Designing a minibinder against a periplasmic mercury ion-binding protein

The target is the periplasmic mercury ion-binding protein from Alphaproteobacteria, possibly a single domain of it.

Target sequence: MAAPQQARIEVSELFCPSCPLIAAQAVKSIDSVEIIEGDYDQDAETIVFLVSFDDAVTNAEEIADAPFEYGYPGRVLEMLTGS

Starting binder sequence: SERERIIRKFERYVRRVERLVLRYPGKEEVARELREIAEEIKEAIREGDVERFMRLVLEFVKLMLMHFPGEEVREEVRRLMRLYREGKRILRRQ

Computed backbone of the complex, before any changes:
Amino acid sequence: MAAPQQARIEVSELFCPSCPLIAAQAVKSIDSVEIIEGDYDQDAETIVFLVSFDDAVTNAEEIADAPFEYGYPGRVLEMLTGS
Amino acid sequence: SERERIIRKFERYVRRVERLVLRYPGKEEVARELREIAEEIKEAIREGDVERFMRLVLEFVKLMLMHFPGEEVREEVRRLMRLYREGKRILRRQ
């Protein structure tokens, strides 16, 4: 059994009060994904999620794309594989 | 080529969306804007410009969500996301 992978995902253009919640729901909708932390910066209109996931099921790029269908661009900031 | 194939898929998608949008009264300008963005998407694919491709698809999604709130448009956005992921994969491979 392999340990879960972790990544930091930045989601931006969160222009409304409910946008961070919608982004979180989109990220959580991806199979195996758990949000460990969320660091919302209202002034920057960004949130950075620390997520865990099963790399046999998904990958960080797919997770970063999930908010995109709601109009929120995402990108992978870093991979945190257990080294 | 894979780029030509994905361009044709986007053309079919845009025609589908245009027919849907024009069923609503007063949406002729929205349909025109979507087509203009779609032409730029095709150009970004031809040029292999993945960053421009991603920005333009985002703009297309935002325009759809702005004018068509509801589950009907959500399904069309999900169809676009499948094409978007395919296009992104093709452009990054080259």

Every structure and every effect on binding described here is computed from models, and none has been tested in the laboratory.

Q: The starting binder serves as the first parent sequence, the design that each mutant is built on and compared with. What happens with the edit lysine 88 to glutamate, in the binder's helix 4?

A: The edit is expected to hurt. In the parent sequence, the binder's Lys88 forms a salt bridge with the target's Asp65. Glutamate reverses the charge, and the mutant has no pose settled enough to show new contacts. A likely reason is that two negative side chains repel each other where an opposite pair used to attract. The parent sequence is unchanged.

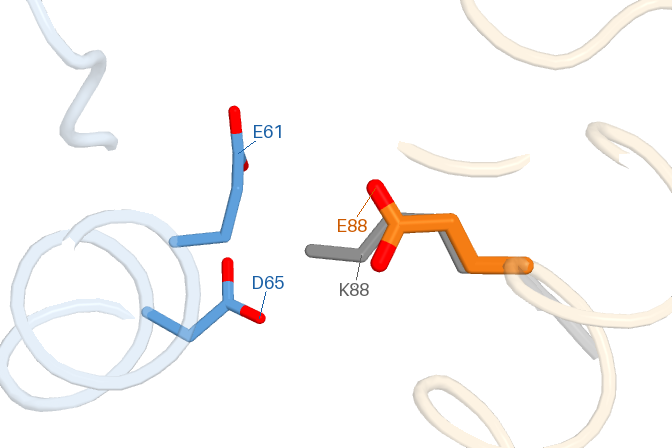
Lysine 88 to glutamate, laid onto the earlier design's pose, with the old side chain in gray, the new one in orange and the target's Glu61 and Asp65 in blue. In every panel, a dashed line is a polar contact in that particular model; the text counts only contacts that most of the models share.

Q: What if two edits are made together, leucine 65 to glutamate in helix 3 and arginine 85 to lysine in helix 4?

A: This mutant scores below the parent sequence by computed binding. Before the edits, the binder's Leu65 rests against the target's Tyr70, while Arg85 makes only slight contact with Asp65. No reliable pose shows what replaces them. Glutamate may be the poorer fit, since it brings negative charge towards an acidic stretch of the target, but the two edits are not separated here. Neither is kept.

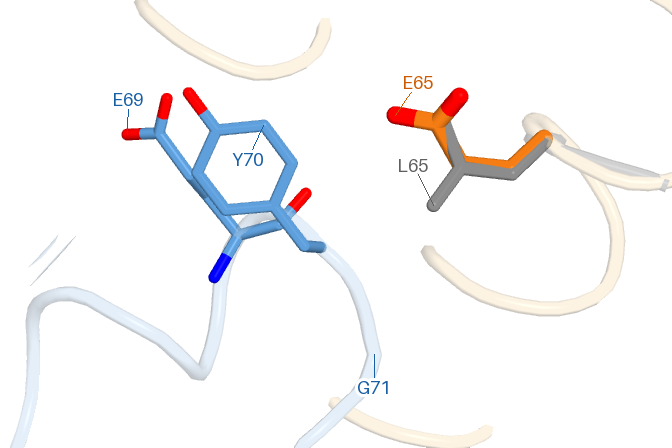
Leucine 65 to glutamate, laid onto the earlier design's pose, with the target's Glu69, Tyr70 and Gly71.

Q: Position 65 can also take a polar side chain without a charge. What does leucine 65 to asparagine do?

A: It brings a predicted gain. The binder's Leu65 had packed against the target's Tyr70; Asn65 gives that up, and its side chain hydrogen-bonds to the backbone of the target's Glu69 instead. The inference is that a neutral, polar side chain can use the exposed backbone here without adding negative charge. The edit is carried forward, so the parent sequence now has Asn65.

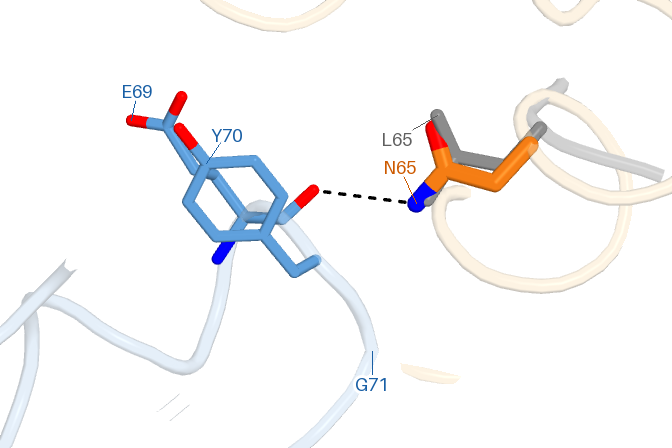
Leucine 65 to asparagine, with the target's Glu69, Tyr70 and Gly71.

Q: Next come valine 50 to leucine in helix 3 and methionine 81 to arginine in helix 4, made together. How does the pair fare?

A: Computed binding goes down by a large margin. In the parent sequence, the binder's Val50 has no lasting contact with the target, whereas Met81 lies against Phe68 and Glu69. The mutant's pose is too uncertain to read, so the contacts do not explain the drop, and nothing here says which edit is responsible. Both are dropped.

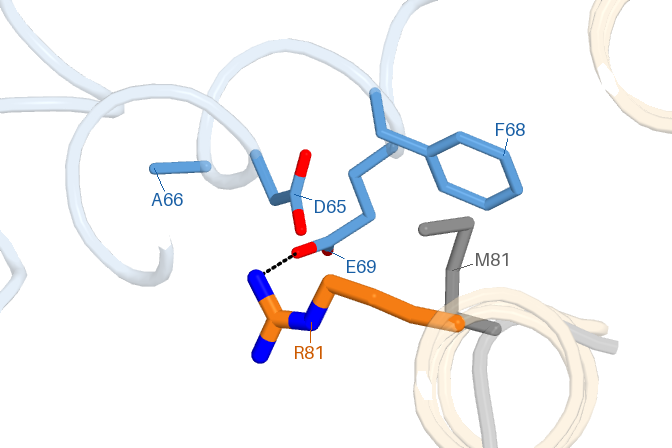
Methionine 81 to arginine, with the target's Asp65, Ala66, Phe68 and Glu69.

Q: What is the effect of arginine 74 to methionine, in helix 4?

A: A predicted loss follows. The binder's Arg74 forms a salt bridge with the target's Glu69 and also packs against Tyr70, while Met74 holds no lasting contact with the target. Methionine is uncharged and cannot pair with an acid, which probably accounts for much of the change. Arg74 stays.

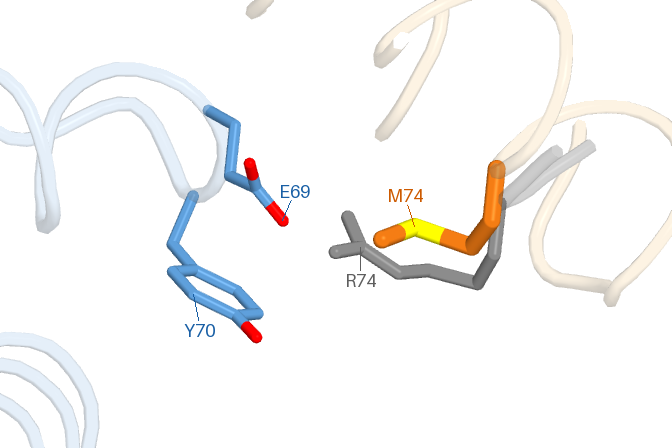
Arginine 74 to methionine, with the target's Glu69 and Tyr70.

Q: And arginine 82 to lysine, also in helix 4?

A: Computed binding is essentially unchanged. Neither the binder's Arg82 nor Lys82 makes a lasting contact with the target, and both carry a positive charge, so a flat result is unsurprising. The parent sequence keeps arginine.

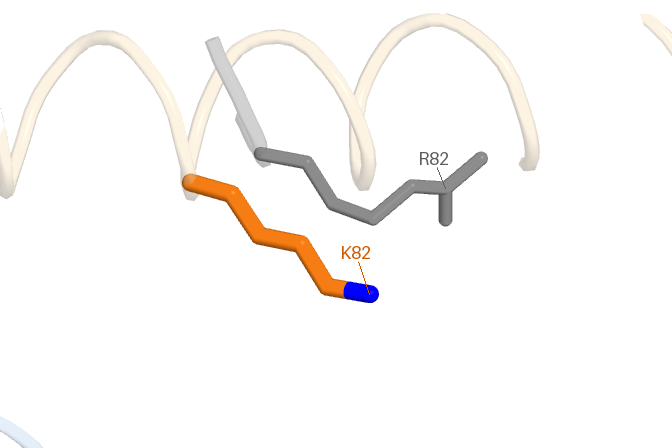
Arginine 82 to lysine, where no target residue is close enough to be drawn.

Q: Two neighbors on helix 3 now change together: leucine 58 to isoleucine and valine 61 to proline. What is the result?

A: The mutant scores far below the parent sequence in the predictions. Yet the binder's Ile58 keeps all of Leu58's partners on the target, Phe68, Gly71 and Pro73. Pro61 moves from Glu69 to Phe68 and Gly71. Elsewhere, Leu80 reaches Phe68, Lys88 pairs with Glu61, and Met81 trades Glu69 for Asp65. These contacts look no poorer than before, so they do not explain the loss. The parent sequence stands.

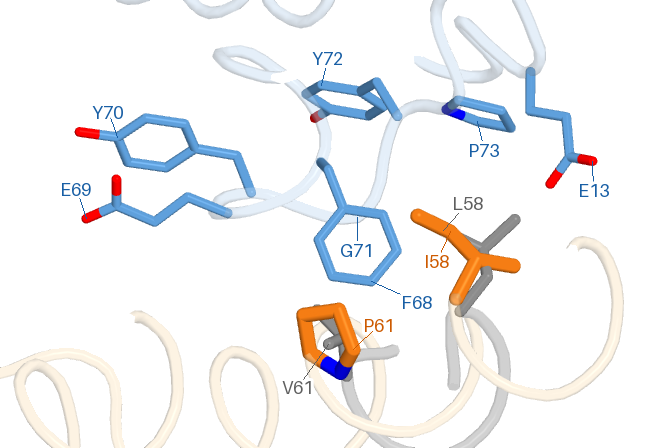
Leucine 58 to isoleucine and valine 61 to proline, with the target's Glu13, Phe68, Glu69, Tyr70, Gly71, Tyr72 and Pro73.

Q: What does leucine 58 to isoleucine do alone?

A: It is expected to hurt badly, even without the proline. The binder's Leu58 touches the target's Phe68, Gly71 and Pro73, but the mutant has no dependable pose in which to look for those contacts. Both side chains are greasy and equal in size, so perhaps the different shape matters in this background. The edit is not kept, and the earlier pair's loss need not be due to proline.

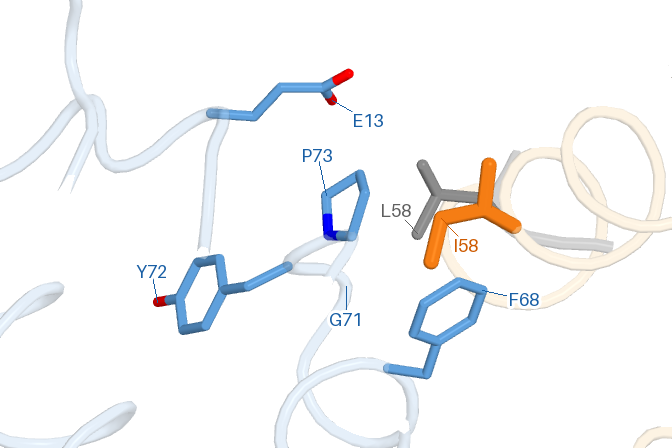
Leucine 58 to isoleucine, with the target's Glu13, Phe68, Gly71, Tyr72 and Pro73.

Q: Also on helix 3, what follows from lysine 62 to leucine?

A: A large predicted loss. The binder's Lys62 forms a salt bridge with the target's Glu13 and lies against Gly71. Leucine is greasy but uncharged, so it cannot replace the salt bridge, the likeliest source of the trouble. The new pose is too unsure to show what else changes. Lysine remains.

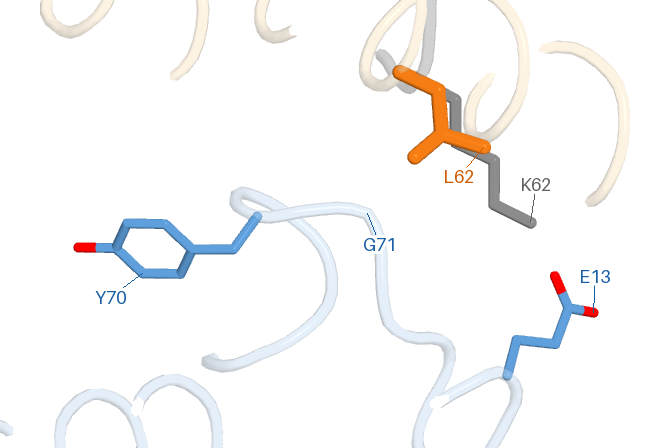
Lysine 62 to leucine, with the target's Glu13, Tyr70 and Gly71.

Q: Back at position 88 in helix 4, what if lysine 88 becomes leucine?

A: Computed binding falls steeply. Once more the binder gives up the salt bridge between Lys88 and the target's Asp65, this time for a neutral, greasy side chain, and no trustworthy pose emerges. Together with the glutamate mutant, this suggests that the position needs a positive charge. The parent sequence keeps Lys88.

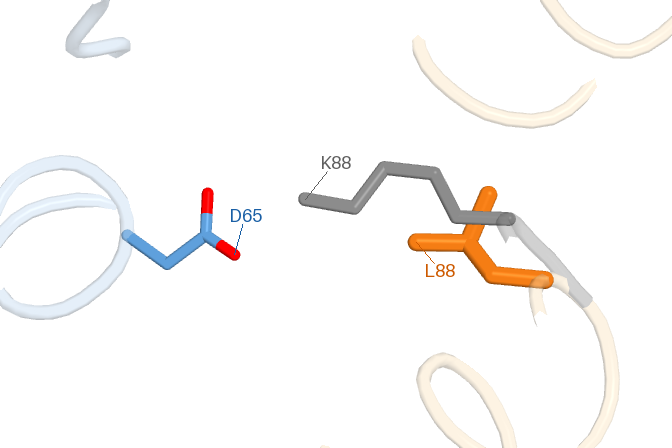
Lysine 88 to leucine, with the target's Asp65.

Q: Helix 3 now takes valine 57 to methionine along with leucine 58 to isoleucine. Where does this pair land?

A: It scores above the parent sequence in the predictions. The binder's Met57 still packs on the target's Phe68, and Ile58 keeps Phe68, Gly71 and Pro73. Val61 shifts from Glu69 to Phe68, Leu80 also reaches Phe68, and Arg78 forms a salt bridge with Glu69. Isoleucine alone did badly in this same background, so the gain depends on having methionine beside it, perhaps because the longer side chain covers Phe68 better. Methionine has not been tried alone. Both edits join the parent sequence.

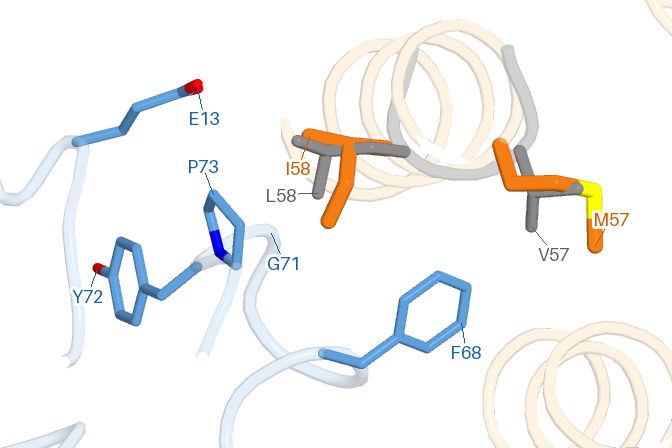
Leucine 58 to isoleucine and valine 57 to methionine, with the target's Glu13, Phe68, Gly71, Tyr72 and Pro73.

Q: In helix 4, what happens when leucine 80 to threonine and lysine 88 to glutamine are combined?

A: The mutant is expected to bind much worse. In the parent sequence, the binder's Leu80 packs on the target's Phe68, and Lys88 now forms salt bridges with both Glu61 and Asp65. Threonine is smaller and more polar, and glutamine has no charge, so either edit could plausibly cost binding. The model offers no firm pose, and the two are not told apart. Neither is adopted.

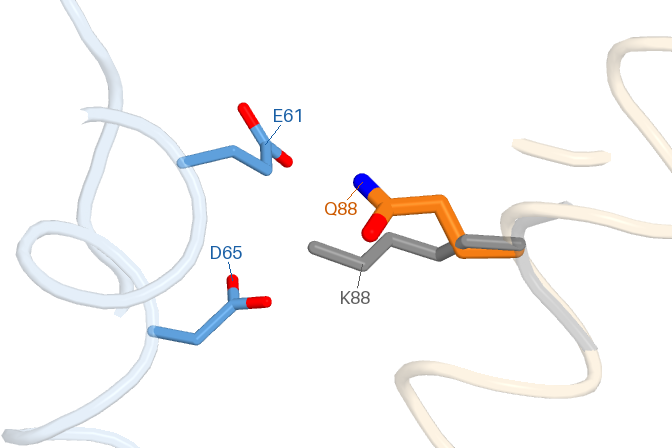
Lysine 88 to glutamine, laid onto the earlier design's pose, with the target's Glu61 and Asp65.

Q: How much does arginine 85 to glutamine matter, in helix 4?

A: Hardly at all, by computed binding. The binder's Arg85 has a salt bridge with the target's Asp65 and a side-chain hydrogen bond to the backbone of Glu62; Gln85 keeps only packing against Asp65. Tyr84 gains contact with Asp65, while Met81 loses Ala66. Presumably the charge at position 85 adds little in this background. The parent sequence retains arginine.

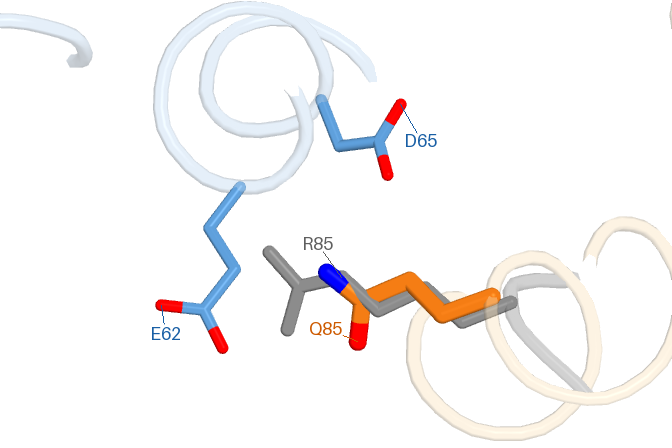
Arginine 85 to glutamine, with the target's Glu62 and Asp65.

Q: What if isoleucine 58 to asparagine, in helix 3, is paired with leucine 80 to proline, in helix 4?

A: This brings a predicted loss. Both new side chains keep their predecessors' partners: Asn58 touches the target's Phe68, Gly71 and Pro73, and Pro80 touches Phe68. The binder's Val61 adds Tyr70 and Gly71, but Arg74 loses its salt bridge with Glu69 and Met81 loses Ala66. Asparagine's polarity may suit greasy Phe68 poorly, though the proline could be equally to blame. The parent sequence is unchanged.

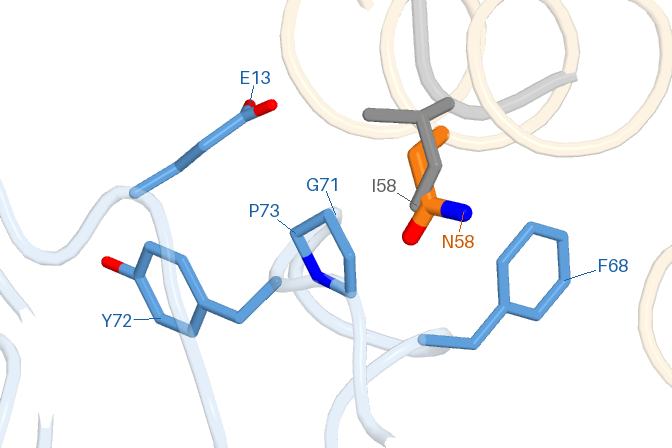
Isoleucine 58 to asparagine, with the target's Glu13, Phe68, Gly71, Tyr72 and Pro73.

Q: Methionine 81 to arginine, in helix 4, was seen earlier alongside an edit at position 50. What does it do by itself in the present parent sequence?

A: Computed binding goes up. The binder's Arg81 still packs on the target's Ala66 and Phe68, gives up Asp65, and adds both packing and a salt bridge with Glu69. Val61 also touches Glu69 again. In exchange, Arg78 loses its salt bridge with Glu69, Lys88 loses the one with Glu61, and Arg85 loses its hydrogen bond to the backbone of Glu62. Arginine's positive charge beside an acid is the probable benefit. Whether the earlier failure came from Leu50 or from the older background is unknown. The parent sequence now carries Arg81.

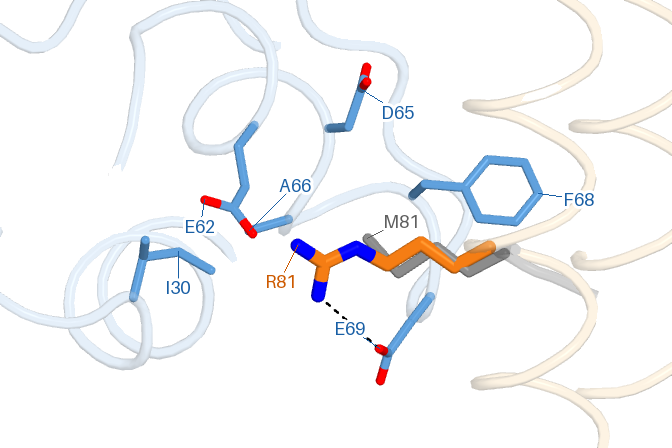
Methionine 81 to arginine, with the target's Ile30, Glu62, Asp65, Ala66, Phe68 and Glu69.

Q: And valine 61 to proline, in helix 3, tried without a partner?

A: The edit is expected to hurt. The binder's Pro61 still meets the target's Phe68 and Glu69, but Arg81 loses Ala66, and the binder's Glu59 comes close to the target's Glu13, a pairing of like charges. Proline also tends to strain a helix, which may be the underlying cause. Valine stays.

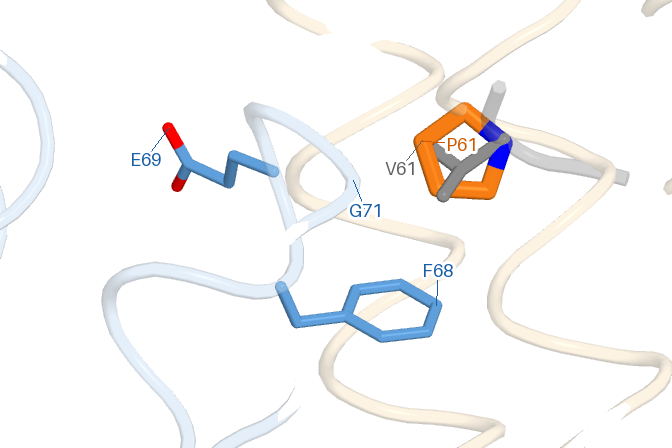
Valine 61 to proline, with the target's Phe68, Glu69 and Gly71.

Q: Which design is the best at the end?

A: It is the last parent sequence, with Met57, Ile58, Asn65 and Arg81, and it is predicted to bind far better than the starting binder.

Final binder sequence: SERERIIRKFERYVRRVERLVLRYPGKEEVARELREIAEEIKEAIREGDVERFMRLMIEFVKLMNMHFPGEEVREEVRRLRRLYREGKRILRRQ

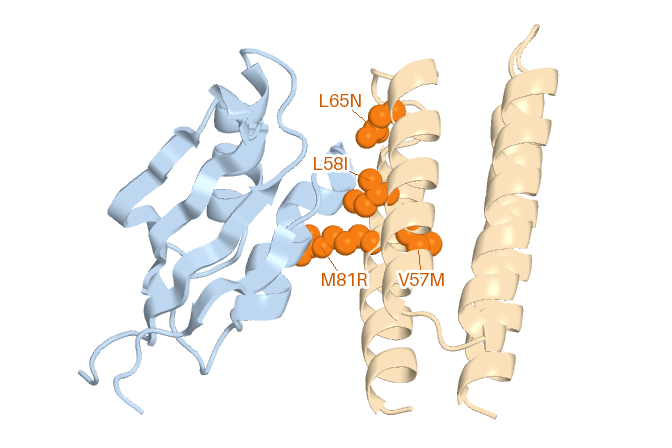
The whole final complex, with the target in pale blue, the binder in pale orange and the side chains that differ from the start as orange spheres.

Q: What does this target want from a binder?

A: The predictions favor greasy side chains around the target's Phe68 and positive ones facing its acids. On helix 3, positions 57 and 58 cover Phe68, and position 58 also reaches Gly71 and Pro73. They are best chosen together, since isoleucine 58 is favored only with methionine 57. Position 61 suits valine, and proline is best avoided there. Position 62 wants lysine for Glu13. Position 65 favors asparagine, which reaches the backbone of Glu69.

On helix 4, position 88 wants a positive charge for Asp65: glutamate and leucine both do worse, and glutamine does too, though only in a pair. Position 81 favors arginine, for Glu69 and Phe68, in the final background. Leucine 80 is worth keeping against Phe68, but its replacements were only tried alongside other edits. Arginine 74 helped in an early background, though it is not among the final design's contacts. Positions 82 and 85 look tolerant of the single edits tried. Above all, avoid placing negative charge opposite the target's acids.